Tuning a nanobody against a stress-response A/B barrel protein

The target is a stress-response A/B barrel domain-containing protein from leotiomyceta.

Target sequence: MSLTHTVLFQFKADVDSNDVKETCKGFLNLKDQCIHPTSNNPYIISVKGGKDNSPEGMQNGITHGFVLTFNSAEDRDYYVKSDSAHHAFVAKVGGFLEKVIVVDFEDGVY

Starting nanobody (both chains are numbered sequentially): QVQLVESGGGLVQAGGSLRLSCAASGSLSRFFIMGWYRQAPGKQRELVAAIVSEVTKVYADSVKGRFTLSRDNAKNTVYLQMNSLKPEDTAVYYCNVLRGLQYWGQGTQVTVSS

The predicted pose of the binder on its target:
């Protein structure tokens, strides 16, 4: 059953715009960089994300959103707990962030 | 609420060693990042070493082989052993935790003289 991994960032207001752009590119590049140790292949189905442009004013400080799709909870668990490319990215960009919100779901499970 | 207390900074000659400690208040059972950043005068804060997702240690390229990060889970404390120190390691070192919100310590000065 596919799993949706939703990650919302609030970048600190004083972070340089080039650092924000490179962070976003780095996140999208995880699709190619995250390799499953069993298959030795990429395992993230898709990575989409970008800068908030909602006119509704309900962002609560969030500036950017990213949505990842995995084939399974097991692949998501590997990504979160073990994947070294993911963890290197988190360490690199963590200092730019005020807030991170993560919500995961399987479509149609309530 | 997380509070972080750093210790172990100081003045040392090039080639010397220091050990930094960071104790987290309360029980810190889960985090995305726990570790050390540094900021030299006129520069942006940069990663030094961190534990990511409680398992993966990540080091900045400039400190690999010289700095070692370790954790004492019973004390909610991380340590940074800094060996073969260079003048360019001079900075304020900040303990950091990211777990939904970002938490920083007050900073501890490390000064490496030539």
């Amino acid at each position: 059953m596919s799993l949706t991994h939703t990650v919302l960032f609030q970048f600190k207001a004083d972070v340089d715009s080039n650092d924000v752009k490179e962070t976003c590119k780095g996140f999208l590049n995880l699709k190619d960089q995250c390799i499953h140790p069993t298959s030795n292949n990429p395992y993230i189905i898709s990575v989409k994300g970008g800068k908030d442009n909602s006119p509704e004013g309900m962002q609560n400080g969030i500036t950017h959103g990213f949505v990842l799709t995995f084939n399974s909870a097991e692949d998501r668990d590997y990504y979160v707990k073990s994947d070294s490319a993911h963890h290197a990215f988190v360490a690199k960009v963590g200092g730019f962030l005020e807030k991170v919100i993560v919500v995961d779901f399987e479509d149609g499970v309530y | 609420q997380v509070q972080l207390v750093e210790s172990g900074g100081g003045l040392v000659q090039a080639g010397g060693s220091l050990r930094l400690s960071c104790a987290a208040s309360g029980s810190l059972s889960r985090f995305f990042i726990m570790g050390w950043y540094r900021q030299a005068p006129g520069k942006q804060r940069e990663l030094v070493a961190a534990i990511v997702s409680e398992v993966t240690k990540v080091y900045a390229d400039s400190v690999k082989g010289r700095f070692t990060l370790s954790r004492d889970n019973a004390k909610n404390t991380v340590y940074l052993q800094m060996n073969s120190l260079k003048p360019e390691d001079t900075a304020v070192y900040y303990c950091n935790v990211l777990r939904g919100l970002q938490y920083w310590g007050q900073g501890t000065q490390v000064t490496v003289s030539s």

All structures here are computed, so read every change in binding as a prediction, not a measurement.

The first variant makes two mutations in the nanobody, Val55→Thr and Gly100→Phe. Val55, in CDR2, only grazes the target's Lys81 and His87, while Gly100, in CDR3, forms a backbone-to-backbone hydrogen bond with target Val100. Predicted binding is much weaker, and no reliable complex emerges. Phenylalanine may crowd the backbone pairing or restrict the loop, though the threonine could also contribute. The starting sequence remains the working design.

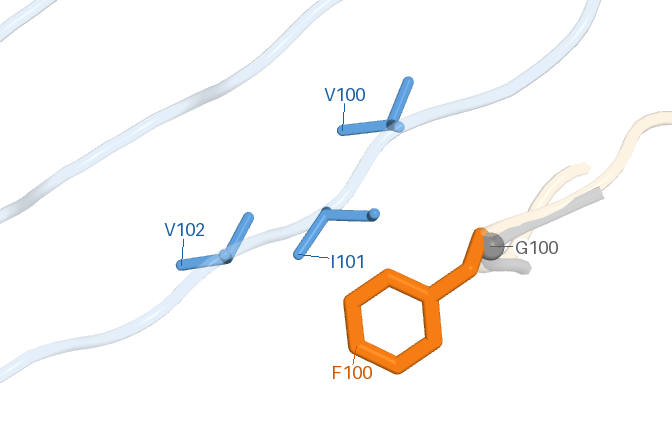
Gly100→Phe laid onto the earlier pose near target Val100, Ile101 and Val102, with the old side chain gray, the new one orange and target residues blue. In every panel, a dashed line is a polar contact in that particular model; the description keeps to bonds found in a majority of the models.

Next come Ile33→Tyr and Gln102→Ile. Ile33, in CDR1, rests on target Val90. Gln102, in CDR3, hydrogen-bonds to the target backbone at Gly94 and Leu97, and both leans on Glu98 and pairs with its backbone. Predicted binding is stronger, making this the working design. Tyr33 stays on Val90, and Ile102 keeps the backbone pairing while lying against Leu97 and Glu98. The nanobody's Tyr37 and Asn96 now reach target Gly94, and its Ala50 meets Ala91, so a snugger overall fit may be responsible.

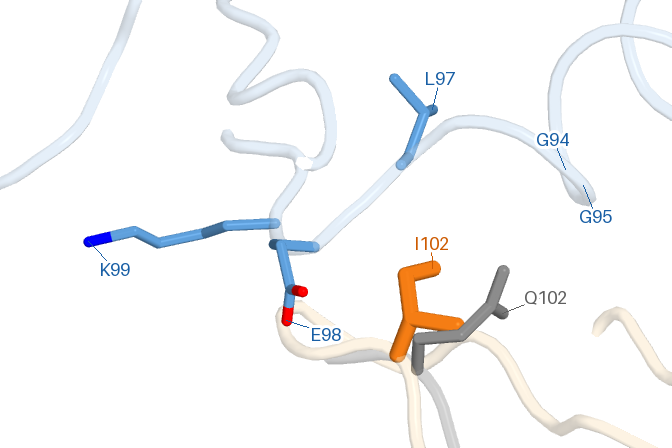
Gln102→Ile beside target Gly94, Leu97 and Glu98.

Tyr33→Trp and Val52→Leu enlarge two residues that touch target Val90, with Val52 of CDR2 also contacting His87 and Ala91. The result is far weaker predicted binding, with no dependable pose. The extra bulk may not fit against this helix.

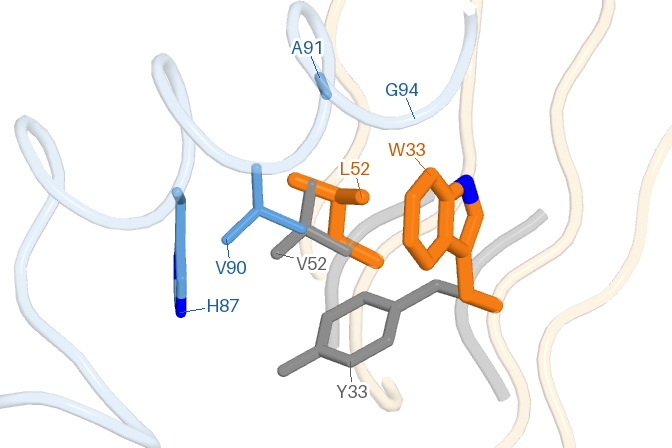
Val52→Leu and Tyr33→Trp near target His87, Val90 and Ala91.

Another variant combines Val58→Thr, Asn96→Lys and Leu98→Ile. Val58 sits against target His87 and Ala91, Asn96 hydrogen-bonds to the Gly94 backbone, and Leu98 touches target Val100. Predicted binding drops sharply, and the placement becomes uncertain. Added polarity, a long charged side chain and altered branching are all possible causes.

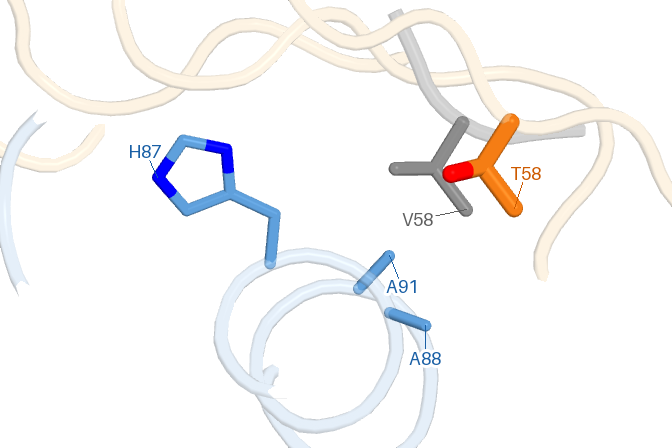
Val58→Thr near target His87, Ala88 and Ala91.

Tyr33→Ser and Ile102→Leu change the ring on target Val90 and the residue lying along Leu97 and Glu98. This pair is predicted to bind more weakly. Ser33 hardly reaches Val90, although neighboring Phe32 now touches it. Leu102 keeps its side-chain contacts but loses the backbone bond to Glu98. Either loss could matter.

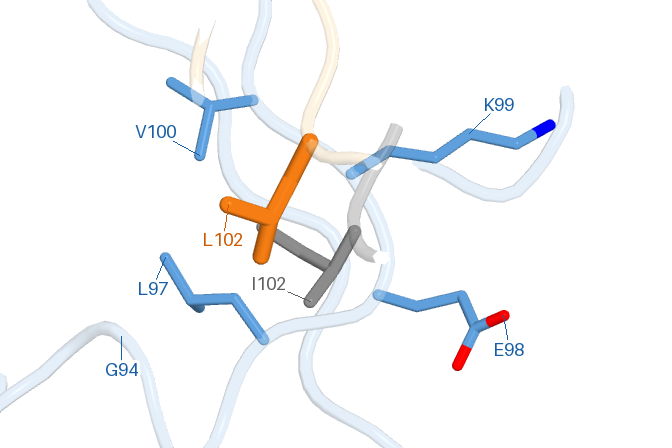
Ile102→Leu beside target Leu97, Glu98 and Lys99.

Tyr33→Leu and Ile102→Ser revisit those same contacts, joined by Leu101→Thr, where the leucine lies against target Lys99. Here predicted binding comes out stronger, and all three mutations enter the working design. Leu33 covers Val90, helped by Phe32. Ser102 retains the Glu98 pairing and hydrogen-bonds to the Leu97 backbone. These contacts plausibly outweigh Thr101's faint touch on the target and the loss of Asn96's hydrogen bond.

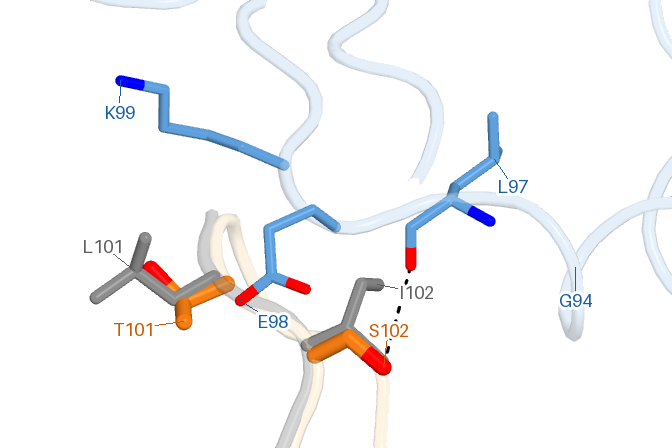
Ile102→Ser and Leu101→Thr beside target Leu97, Glu98 and Lys99.

Val52→Thr alters the contact with target His87, Val90 and Ala91, and Leu98→Phe the one with target Val100. Predicted binding is much weaker, without a trustworthy pose. Threonine has valine's shape but brings a hydroxyl to a largely nonpolar patch, and phenylalanine may be too large for its spot.

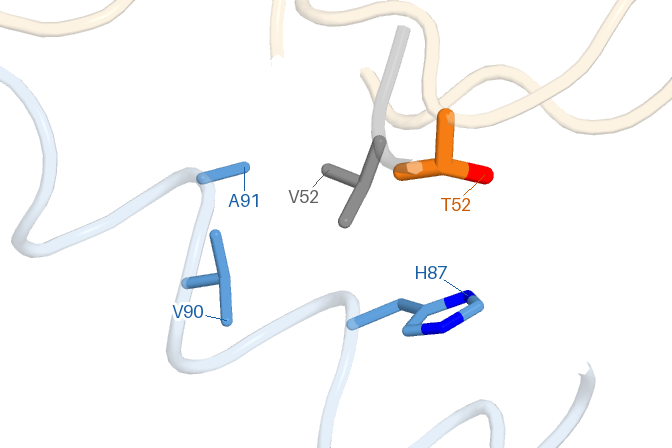
Val52→Thr laid onto the earlier pose near target His87, Val90 and Ala91.

Then come Phe32→Tyr and Thr101→Phe. Phe32, in CDR1, touches target Val90, while Thr101 only brushes Glu98 and Lys99. Stronger binding is predicted, so this becomes the working design. Tyr32 keeps Val90, reaches Val80, and hydrogen-bonds to His87 and the Val80 backbone. The nanobody's Ser53 gives up its own bond to that backbone and rests on Lys81. Phe101 lies against Lys99, whose long hydrocarbon stem can suit a ring. Both mutations plausibly help.

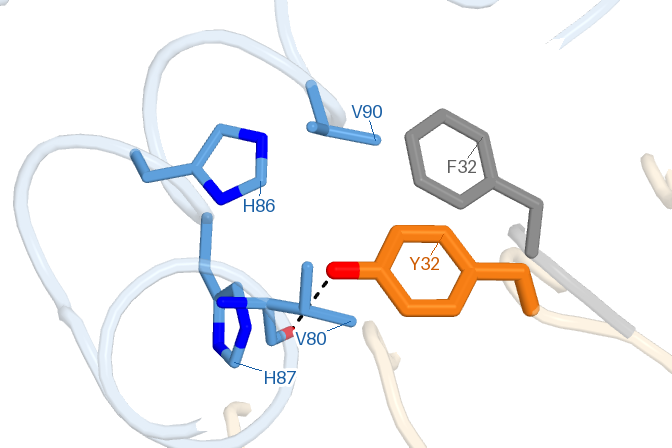
Phe32→Tyr among target Val80, His86, His87 and Val90.

The next variant carries Ser29→Asp, Tyr32→Trp and Phe101→Glu. Ser29 has no lasting target contact, Tyr32 hydrogen-bonds to target Val80 and His87, and Phe101 rests on Lys99. Predicted binding weakens. Asp29 makes no steady contact either, and Glu101 still lies against Lys99. Trp32 touches target Phe9, Val90, Leu97 and Val100 but lacks the tyrosine's hydrogen bonds, which may be worth more than the added nonpolar contact.

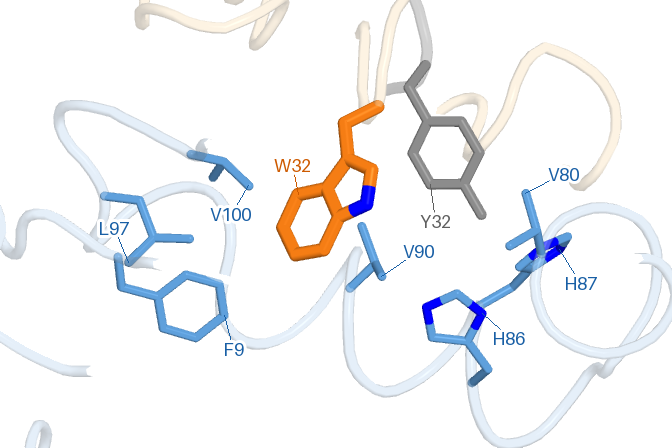
Tyr32→Trp among target Phe9, Val80, His87, Val90, Leu97 and Val100.

Gly100→Asp, Phe101→Leu and Ser102→Thr rework the CDR3 stretch that runs along target Leu97 through Val100. The modeled binding is weaker. Both backbone pairings survive and Leu101 still meets Lys99, but the nanobody's Leu98 loses target Val100. A small shift in the loop might be the cost, though the contacts don't single out a mutation.

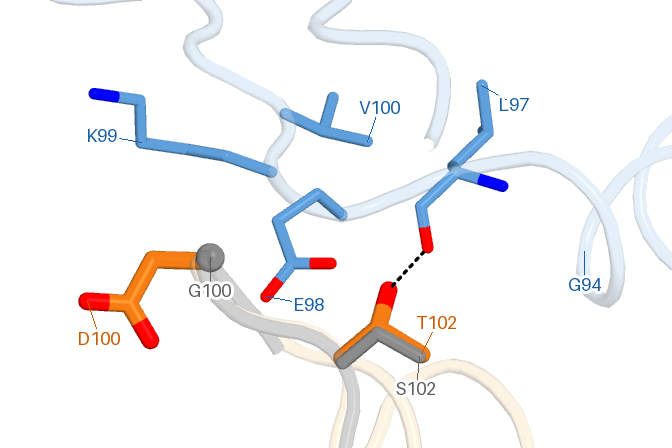
Ser102→Thr and Gly100→Asp along target Leu97, Glu98, Lys99 and Val100.

In Ser53→Tyr with Asn96→Thr, the serine starts against target Lys81 and the asparagine just skims Gly94. The prediction is for weaker binding. Tyr53 touches Val80 and Lys81, but Tyr32 loses its hold on Val80, suggesting that the two rings compete for space. Thr96 makes no steady contact.

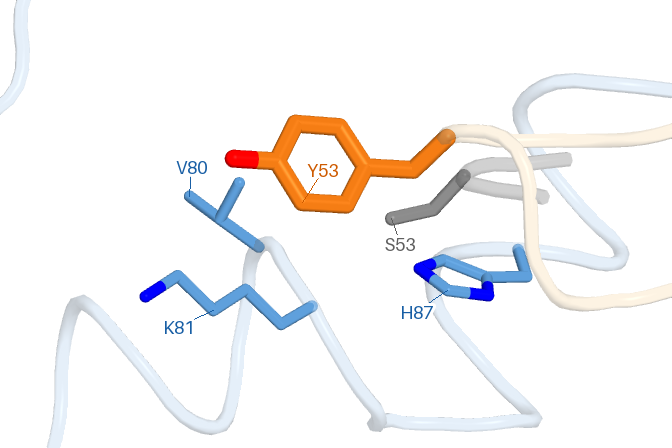
Ser53→Tyr near target Val80, Lys81 and His87.

Val52→Gln and Asn96→Arg put longer, polar side chains where valine meets target His87, Val90 and Ala91 and asparagine lies near Gly94. Predicted binding falls a long way, and no convincing complex forms. Both probably ask for more room than the helix face allows.

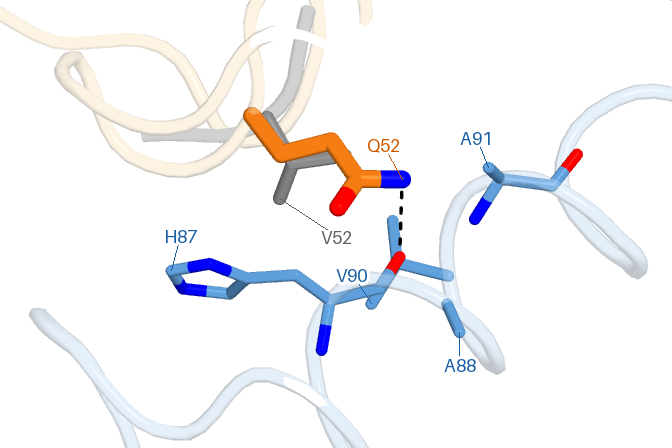
Val52→Gln near target His87, Ala88, Val90 and Ala91.

Tyr32→Trp returns with Phe101→Thr, replacing the hydrogen-bonding ring at target Val80 and His87 and the ring on Lys99. Binding is predicted to be weaker. Trp32 again trades those hydrogen bonds for nonpolar contacts, and Thr101 scarcely reaches Lys99. The repeat supports tyrosine at 32, but both tryptophan variants also remove Phe101, so the effects cannot be separated.

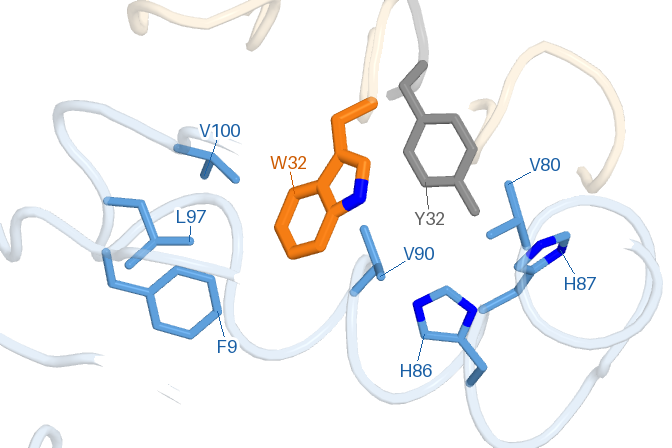
Tyr32→Trp with target Phe9, Val80, His87, Val90, Leu97 and Val100.

Leu33→Tyr, Asn96→Asp and Ser102→Thr affect the contact with target Val90, a light touch on Gly94, and the bonds to Leu97 and Glu98. Predicted binding is far weaker, and the pose is unreliable. Tyr33 and Thr102 each appeared in well-defined complexes earlier, which casts suspicion on Asp96, whose charge could be repelled by backbone carbonyls. Crowding between Tyr33 and Tyr32 is also possible.

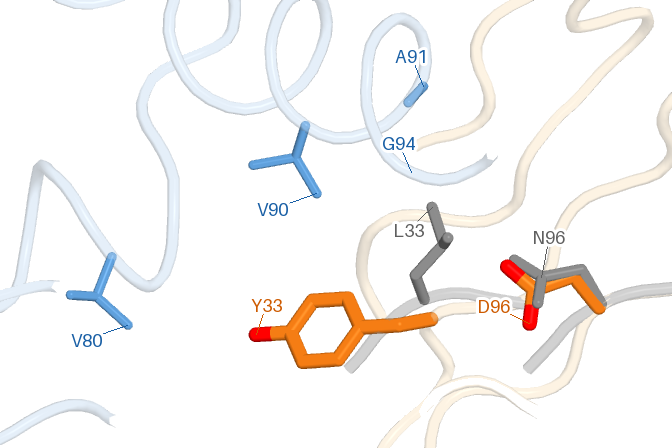
Leu33→Tyr and Asn96→Asp laid onto the earlier pose near target Val80, Val90, Ala91 and Gly94.

Another combination is Val52→Leu, Val58→Ala and Phe101→Tyr. The two valines together cover target His87, Ala88, Val90 and Ala91, and Phe101 sits on Lys99. A large loss in predicted binding follows. Leu52 keeps only His87, Ala58 keeps only Ala91, and Tyr32 comes off Val80. Tyr101 gains a hydrogen bond to Glu98, apparently too little to offset the poorer fit on the helix.

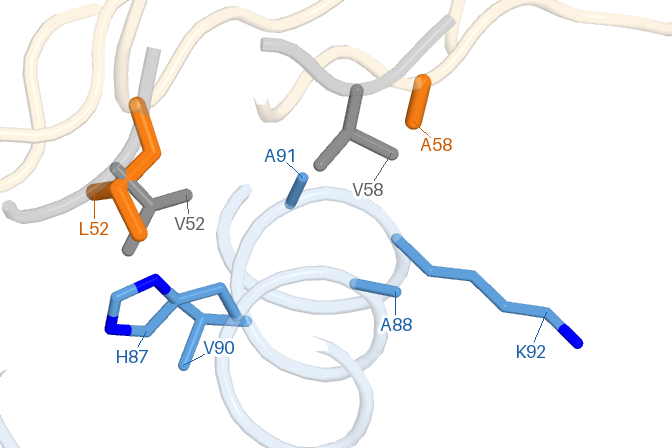
Val52→Leu and Val58→Ala against target His87, Ala88, Val90 and Ala91.

Ala50→Gly removes a methyl group that grazes target Ala91, while Ser102→Asn changes the residue bonded to Leu97 and Glu98. Predicted binding ends up weaker. Gly50 has no steady contact. Asn102 adds a hydrogen bond to the Gly94 backbone, but Tyr32 leaves Val80 and Tyr37 switches its backbone partner from Ala91 to Gly95. The local gain may come at the price of shifting the nanobody.

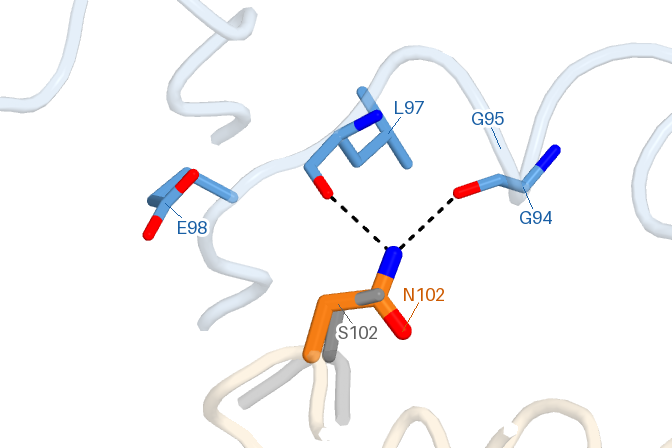
Ser102→Asn beside target Gly94, Gly95, Leu97 and Glu98.

Val52→Tyr and Ser102→Arg replace the valine on target His87, Val90 and Ala91 and the serine beside Leu97 and Glu98. Much weaker binding is predicted, with no credible pose. The ring probably crowds the helix, and arginine may fit poorly or be repelled by nearby target Lys12.

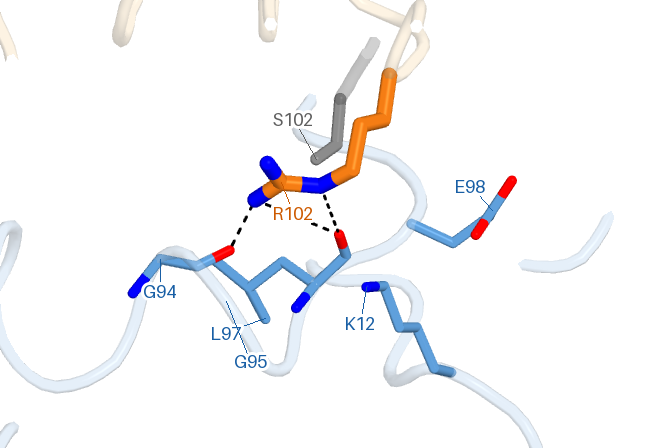
Ser102→Arg near target Lys12, Gly94, Leu97 and Glu98.

The best design overall is the working design, which differs from the start by Phe32→Tyr, Ile33→Leu, Leu101→Phe and Gln102→Ser. Its predicted binding is much stronger than the starting nanobody's, and its interface is modeled with confidence.

Final sequence: QVQLVESGGGLVQAGGSLRLSCAASGSLSRFYLMGWYRQAPGKQRELVAAIVSEVTKVYADSVKGRFTLSRDNAKNTVYLQMNSLKPEDTAVYYCNVLRGFSYWGQGTQVTVSS

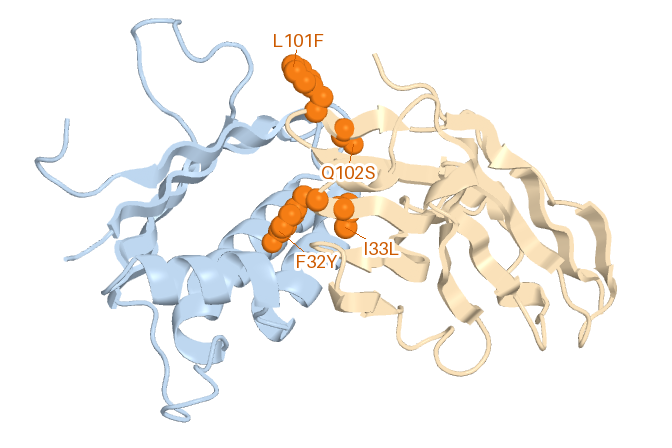
The whole final complex, with the target pale blue, the nanobody pale orange and the side chains that differ from the start as orange spheres.

On the target's helical face, from His87 to Gly95, the predictions favor compact nonpolar side chains: Leu33, Val52 and Val58, supported by the unchanged framework residues Tyr37, Leu47 and Trp104. They also favor hydrogen bonds from Tyr32 to target Val80 and His87 and from Thr56 to His87, with a small residue at 53 leaving the tyrosine room.

Along the target's Glu98 to Val100 strand, they favor backbone pairing through the nanobody's Gly100 and Ser102, with Leu98 against target Val100 and Phe101 against Lys99. Serine at 102 also supplies a hydrogen bond to the Leu97 backbone with little bulk.

The predictions argue against larger or polar residues at 52, charge at 96 and tryptophan at 32. Every variant replacing Val52 or putting a charge at 96 has much weaker predicted binding, though each carries other mutations too. Extra contacts are not favored when they displace the ones already holding the nanobody in place.